Ribose 5-phosphate isomerase B is a bacterial enzyme that interconverts ribose 5-phosphate and ribulose 5-phosphate. The site considered here comprised a helix, the strand that follows it and the adjoining loops. It was approached by a 64-residue minibinder with an N-terminal loop and two helices.

Target sequence: MSIVYIASDHAGFHLKDFLAEYLVGKGHEVHDLGPASDAGCDYPDSARLVTDALLQREDALGILICGTGIGMSMAANRVHGIRAALATCEFHARACRAHNNANILCLGERVTGQGLAADLADIFLSTPFEGGRHLRRVQKFD

Starting binder sequence: MPNVVSFAGLNPAQRREARKLYRAAKREIRRAAKRLSGEPLERVVARIFRKLRARLRRLRAQNQ

Folding the sequences together gives this model.
């Protein structure tokens, strides 16, 4: 099972809470970095919490949730060593792991319902990076 | 201080109980968030997660 750091802004709070419980129930080690409520909070701050944690733990993966997922992806990708992928379908969740060695899955609560979000998280966390030629390409921008 | 939770090592019956404990902890956090914010809220949340992990450890120990 995986070590997962999860956070959201206020717009992604309920999906974050759902996924945290879902992933704990699947047997993952889940670190819920907040927020504790749906009161206003800024997505760059939440992104920083997860990226800081991942830079300390190479064997961990992250999940960041906002309204669309777009802002989380942009903020997280400003951090060296972070490869955040916005996913709206199963192929995105699989390919971002298998080919791009993504270490953060970004989701939008206004875009993705709970059922699909659970499926995307499962695919993301269970799909290994394939390495090989993909590693060489990823290294060009790491 | 980490807000970490894991159901690893629990059998199906224990997971049902652990789910109830987890949901109760989340309700307690939601209640605290109505009255607290910032660092005081963070301390309460950390305490609630510590209590939850202790209950999960006790539950896990019964399995072994």
């Amino acid at each position: 099972m995986s070590i997962v750091y999860i956070a959201s802004d206020h717009a992604g709070f309920h999906l974050k809470d759902f996924l945290a419980e879902y992933l704990v129930g699947k047997g993952h080690e889940v670190h819920d970095l907040g927020p504790a409520s749906d009161a206003g909070c800024d997505y760059p701050d939440s992104a920083r919490l997860v990226t800081d944690a991942l830079l300390q733990r190479e064997d961990a993966l992250g999940i960041l949730i906002c309204g669309t997922g777009i802002g989380m992806s942009m903020a997280a990708n400003r951090v060296h060593g972070i490869r955040a992928a916005l996913a709206t379908c199963e192929f995105h969740a699989r390919a971002c792991r298998a080919h791009n060695n993504a270490n953060i899955l970004c989701l939008g609560e206004r875009v993705t319902g709970q059922g699909l979000a659970a499926d995307l998280a499962d695919i993301f966390l269970s799909t290994p990076f394939e390495g090989g030629r993909h590693l060489r390409r990823v290294q060009k921008f790491d | 201080m980490p807000n970490v939770v894991s159901f690893a090592g629990l059998n199906p019956a224990q997971r049902r109980e652990a789910r109830k404990l987890y949901r109760a902890a989340k309700r307690e956090i939601r209640r605290a968030a109505k009255r607290l914010s910032g660092e005081p809220l963070e301390r309460v949340v950390a305490r609630i997660f510590r209590k939850l992990r202790a209950r999960l450890r006790r539950l896990r120990a019964q399995n072994q």

At the outset, the binder's loop ran alongside the target strand, from Glu29 to Asp32, while its first helix faced the target helix, from Phe13 to Gly25. All structures and outcomes were computed rather than measured, with effects on binding inferred from how the modelled interfaces scored. Each design was made from, and compared with, the best one so far, called the template. Mutations always refer to the binder.

The first design carried Val5→Gly. The valine had packed against target Val24, and its backbone was hydrogen-bonded to that of target Val30. Predicted binding was greatly reduced, and the binder could not be placed reliably. Glycine probably both removed a hydrophobic contact and loosened the backbone that paired with the strand.

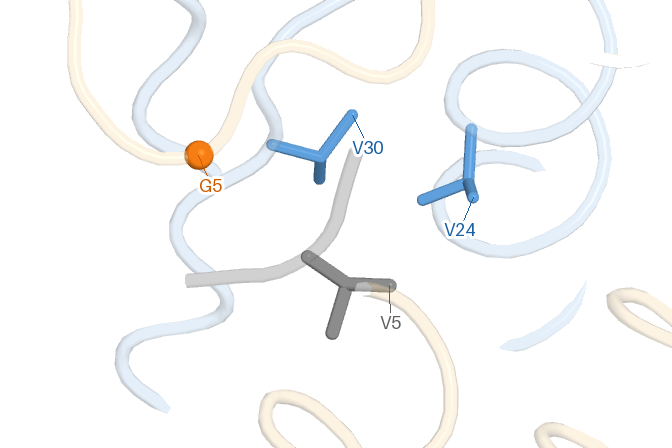
Val5→Gly overlaid on the template's pose near target Val24 and Val30, with the old side chain gray, the new one orange and target residues blue. Throughout, dashed lines are the polar contacts of just the one model drawn; the discussion ignores those that don't recur across predictions.

Pro2→Glu and Ser6→His were introduced together. The proline had grazed target His31, and the serine lay lightly against target Gly27, His28 and Glu29. This design scored far below the template. His6 packed against target Glu29, but Glu2 found no lasting partner. Losing proline's rigidity, or adding an acid near an already acidic strand, may have contributed, although the two mutations could not be separated.

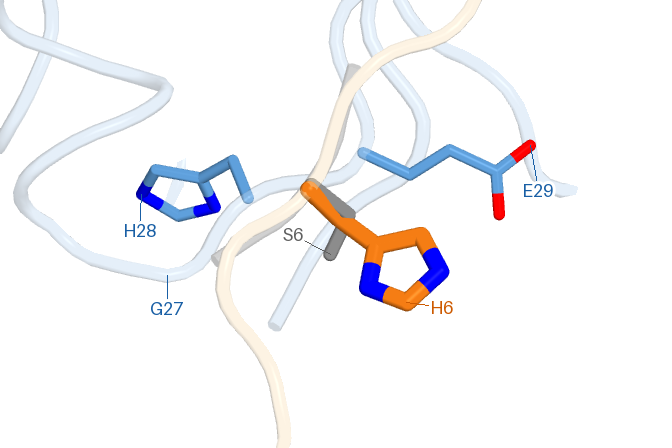
Ser6→His beside target Gly27, His28 and Glu29.

Another pair was Phe7→Tyr and Arg15→Leu. The phenyl ring had rested on target Val24 and Gly25, and the arginine donated a hydrogen bond to the backbone of that glycine. The combination was predicted to be severely damaging. No dependable binding mode emerged. Leucine could not supply the hydrogen bond, and the tyrosine hydroxyl may have been poorly accommodated at the end of the target helix.

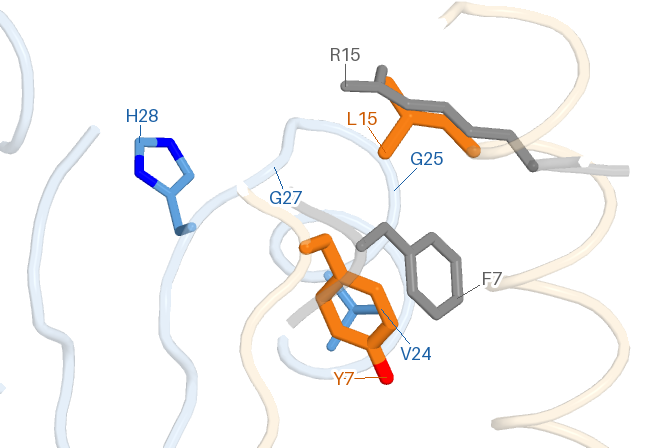
Phe7→Tyr and Arg15→Leu near target Val24, Gly25, Gly27 and His28.

Asn3→Ser was combined with Arg19→Leu. The asparagine had formed hydrogen bonds with the backbone of target Asp32, while the arginine only brushed target Glu21 and Gly25. Predicted binding was improved, and this design became the template. Ser3 gave up the backbone-to-backbone pairing but still hydrogen-bonded to the Asp32 backbone and now packed against that residue. Leu19 touched target Glu21 lightly, and binder Ser6 settled against target Glu29. A shorter polar side chain may have let the loop fit more closely, but the gain belonged to the pair.

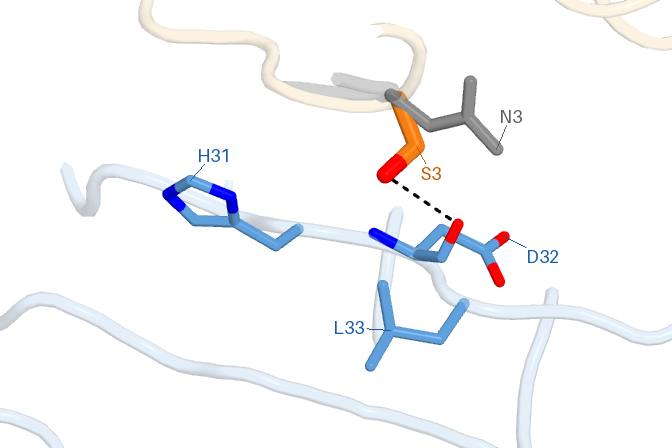
Asn3→Ser beside target His31, Asp32 and Leu33.

Phe7→Tyr was then paired with Ile29→Met, altering the ring that covered target Val24 and Gly25 and the helix residue that packed against target Ala36. By the score, the result was markedly inferior. Its position on the target was again uncertain. Tyrosine was common to both such pairs, which cast suspicion on its hydroxyl, though it was never tested alone.

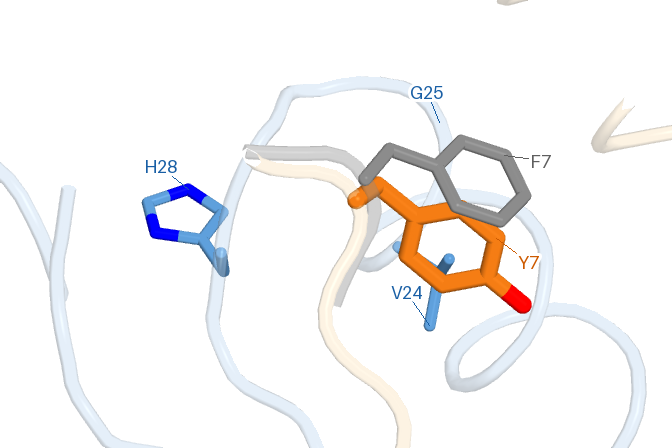
Phe7→Tyr overlaid on the template's pose near target Val24, Gly25 and His28.

Met1→Ser changed the N-terminal residue, which had packed against target His31. The mutation was predicted to be strongly advantageous and was carried forward in a new template. Serine retained the packing and added hydrogen bonding to the histidine. An imidazole can donate or accept a hydrogen bond, so a small hydroxyl-bearing residue probably complemented it better than a long, flexible thioether.

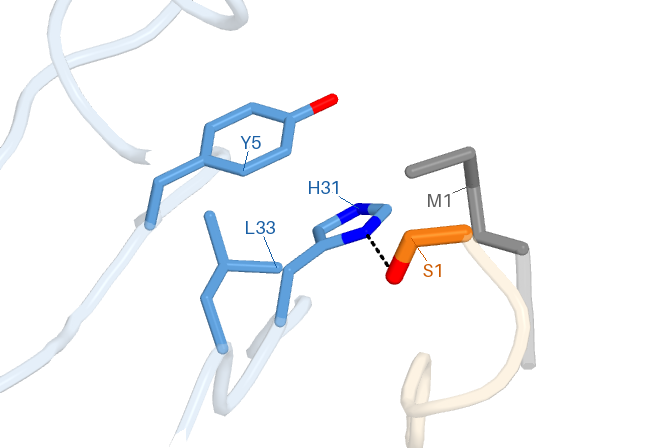
Met1→Ser with target Tyr5, His31 and Leu33.

Phe7→Met placed a flexible chain where the ring had lain across target Val24 and Gly25. The design scored below the template. Methionine kept the contact with Val24 but not with Gly25, and binder Leu19, which had been packing on target Glu21, moved to Gly25. Glycine leaves the helix backbone exposed, and a flat ring probably covered that surface more effectively.

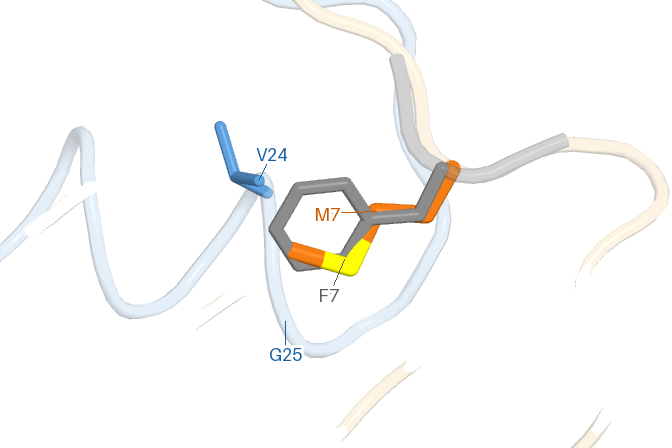
Phe7→Met against target Val24 and Gly25.

Leu21→His concerned a position in the first helix with no persistent target contact. Predicted binding was essentially unchanged, and the template was retained. The histidine also stayed clear of the target, which probably explained the tolerance. Binder Ala33 came to rest on target Ala36 without evident benefit.

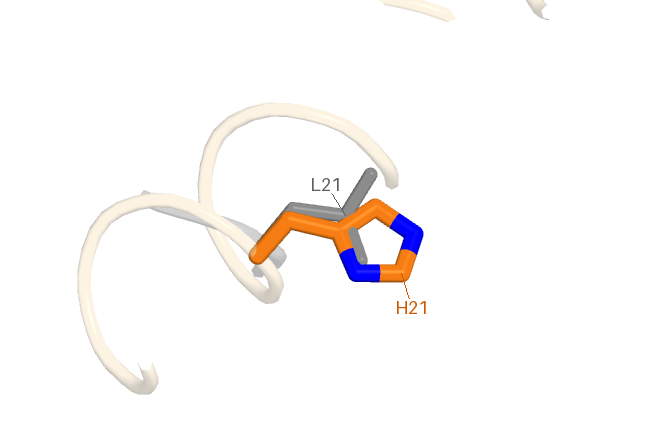
Leu21→His, with no target residue close enough to be drawn.

In a further design, Phe7→Met, at the contact with target Val24 and Gly25, was accompanied by Arg50→Lys, at a second-helix position away from the interface. Predicted binding was reduced. Lys50 remained out of contact, Met7 reached only Val24, and Leu19 shifted as before. The resemblance to the single mutant suggested that loss of the ring accounted for the decline.

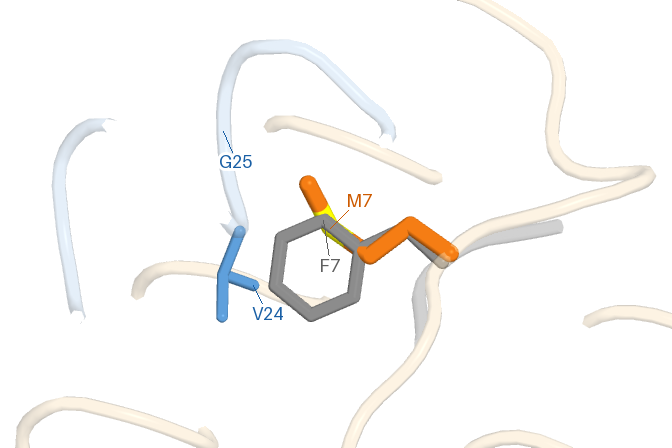
Phe7→Met with target Val24 and Gly25.

Arg15→Asp and Val45→Met altered two peripheral residues. In this template the arginine only skimmed target Gly25, Lys26 and Gly27, and the valine just reached target Ala36. The pair proved inferior by the score. Met45 packed against Ala36, whereas Asp15 lost touch with the target. A carboxylate may have been ill suited to the backbone carbonyls exposed at a helix end, though the methionine could also have been responsible.

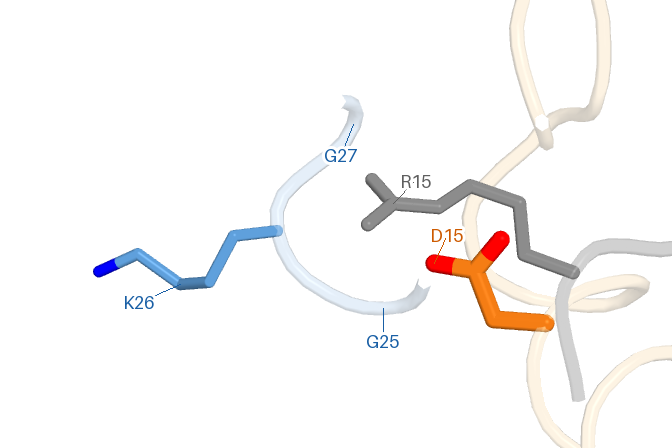
Arg15→Asp near target Gly25, Lys26 and Gly27.

Ser6→Gly and Arg30→Val replaced a serine packed against target Glu29 and an arginine that formed a salt bridge with target Asp17. Predicted binding was sharply reduced, and no well-defined complex was obtained. Valine could not sustain the ion pair and favors helices less than arginine does, while glycine would have made the loop more mobile. Either effect might have unseated the binder.

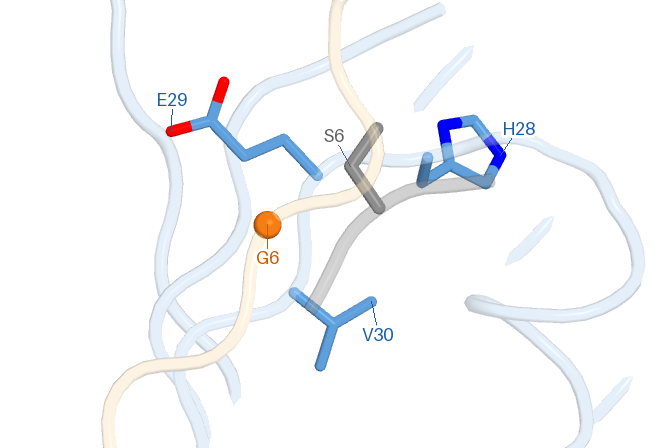
Ser6→Gly beside target His28, Glu29 and Val30.

Val4→Trp was tested with Leu19→Asn. The valine had sat between target Glu29 and His31, and the leucine against target Glu21. Together they were predicted to be damaging. Tryptophan contacted the same strand residues, but Asn19 made only slight contact with Glu21. Binder Ser1 lost its hydrogen bond to His31, and Ser3 its packing on target Asp32, although Ala33 gained contact with target Ala36. The bulky indole may have disturbed the neighboring serines.

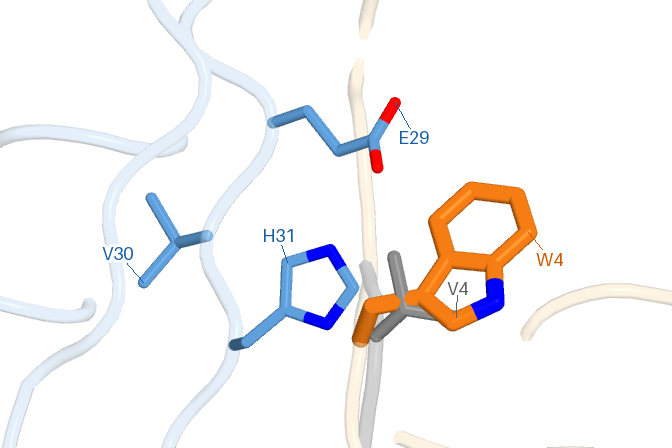
Val4→Trp with target Glu29, Val30 and His31.

Val4→Glu and Val5→Asp put acids in place of the residues that packed against target Glu29, His31 and Val24 and paired with the Val30 backbone. This design scored far below the template. The binder shifted, neither acid held a contact, and Ser1 and Ser3 lost their hydrogen bonds to target His31 and Asp32. New contacts, including binder Tyr22 with target Ala20 and binder Phe49 with target Asp32, did not compensate. Charge repulsion and the loss of hydrophobic, strand-favoring residues were plausible causes.

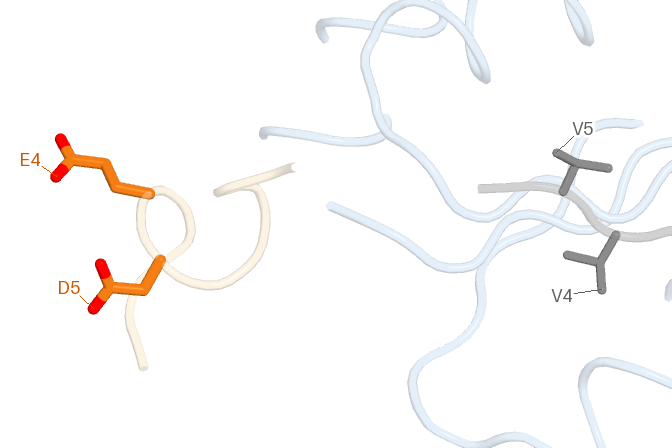
Val4→Glu and Val5→Asp with the template overlaid on the design's pose, and no target residue close enough to be drawn.

Val5→Glu and Lys26→Thr involved both the loop and the first helix. The valine had engaged target Val24 and Val30, while the lysine bridged target Asp17 and Asp32 despite the like charge of target Lys16 nearby. By the score, the design was greatly inferior, and its placement could not be trusted. Threonine lacked the charge and reach to join the aspartates. Position 5 had already proved sensitive, however, so the cost of losing the lysine remained unknown.

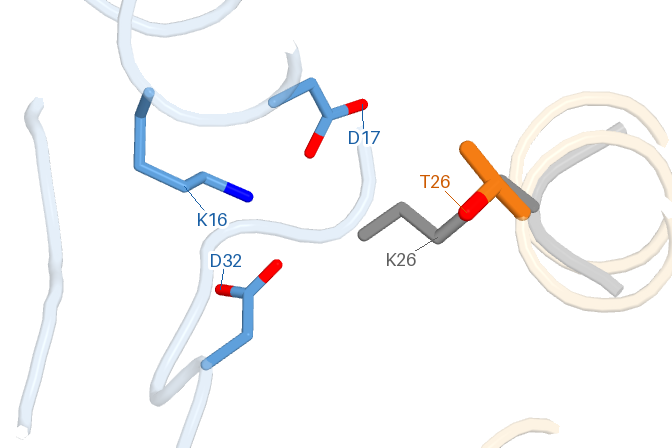
Lys26→Thr overlaid on the template's pose near target Lys16, Asp17 and Asp32.

Arg16→Lys exchanged one basic residue for another at a position that did not engage the target. The mutation was predicted to be tolerated, scoring about level with the template, and was not adopted. Lysine likewise made no steady contact, as expected of a conservative change outside the interface. The contact of binder Ala33 with target Ala36 reappeared.

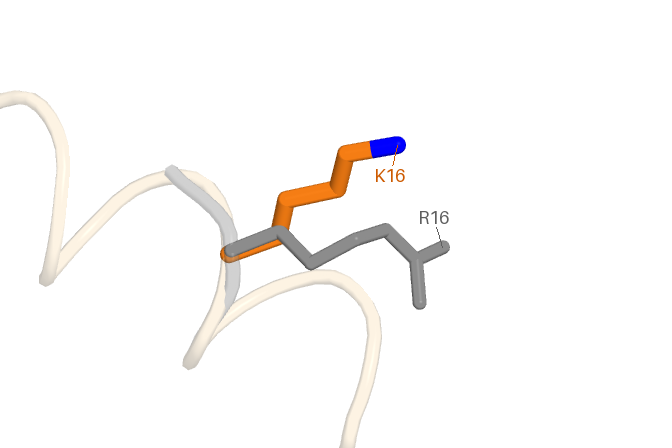
Arg16→Lys, with no target residue near enough to be shown.

Arg15→Thr was joined by Phe49→Tyr. The arginine had lightly touched target Gly25, Lys26 and Gly27, and the phenylalanine had no regular partner. The design scored above the template and replaced it. Thr15 just reached target Gly25, and Tyr49 grazed target Asp32, where a hydroxyl might be welcome. Binder Leu19 no longer packed on target Glu21, while Ala33 met target Ala36, as it had in designs that brought no gain. These marginal contacts did not explain the improvement.

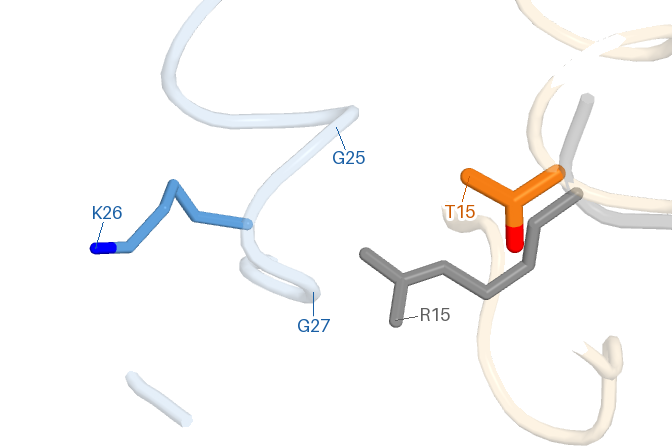
Arg15→Thr near target Gly25, Lys26 and Gly27.

Val4→Leu and Leu19→Gln changed the residue seated between target Glu29 and His31 and one that now only brushed target Glu21 and Gly25. The pair was predicted to be highly damaging. Leu4 lay further along the target, pairing with the Asp32 backbone and packing against Asp32 and Ala36. Binder Ser1 no longer packed on His31, and Gln19 made faint contact with target Val24 and Gly25. The loop had apparently slipped out of register, perhaps because leucine lacks valine's β-branching, though the glutamine's part was unresolved.

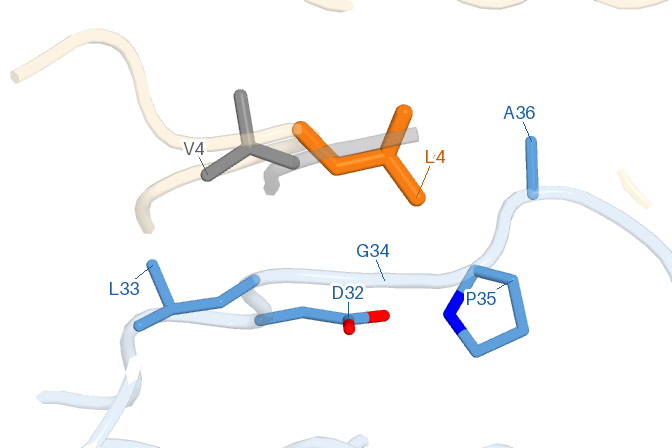
Val4→Leu near target Asp32, Leu33 and Ala36, with the template overlaid on the design's pose.

The best design overall therefore carried Met1→Ser, Asn3→Ser, Arg15→Thr, Arg19→Leu and Phe49→Tyr. It scored far above the starting binder, and its interface was predicted with confidence.

Final binder sequence: SPSVVSFAGLNPAQTREALKLYRAAKREIRRAAKRLSGEPLERVVARIYRKLRARLRRLRAQNQ

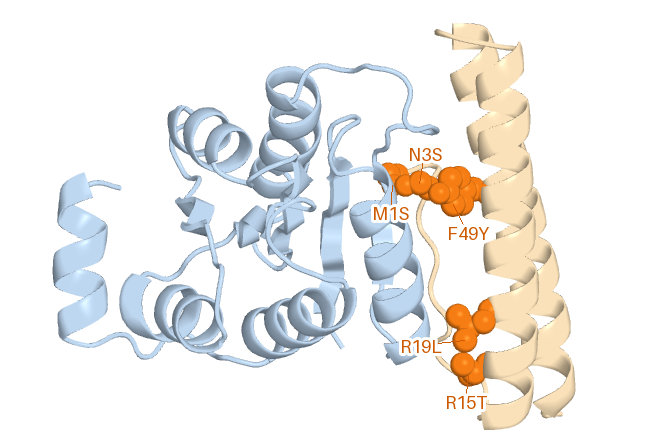
The final complex, with the target pale blue, the binder pale orange and side chains that differ from the start as orange spheres.

For this target, the predictions favored a loop held in register along the exposed strand. Small hydroxyl-bearing residues suited binder positions 1 and 3, hydrogen-bonding to target His31 and the Asp32 backbone, with the clearest evidence for Ser1. Compact, β-branched valines suited position 4, between target Glu29 and His31, and position 5, which packed on target Val24 and paired with Val30. Position 7 favored a flat, nonpolar ring over target Val24 and Gly25.

In the first helix, the favored model retained basic side chains for the target's acids: binder Arg23 for Glu21, Lys26 for Asp17 and Asp32, and Arg30 for Asp17, with additional packing on Phe13. Binder Tyr22 covered target Ala20, Glu21 and Val24, while binder Ile29 and Ala33 met target Ala36. None of these helix contacts was tested in isolation, and the mutations at outlying positions 16 and 21 made little difference. The predictions disfavored glycine at position 5 and methionine at position 7. On the weaker evidence of paired mutations, they also argued against acids or added flexibility in the loop, larger residues at position 4, tyrosine at position 7 and removal of the helix's salt bridges.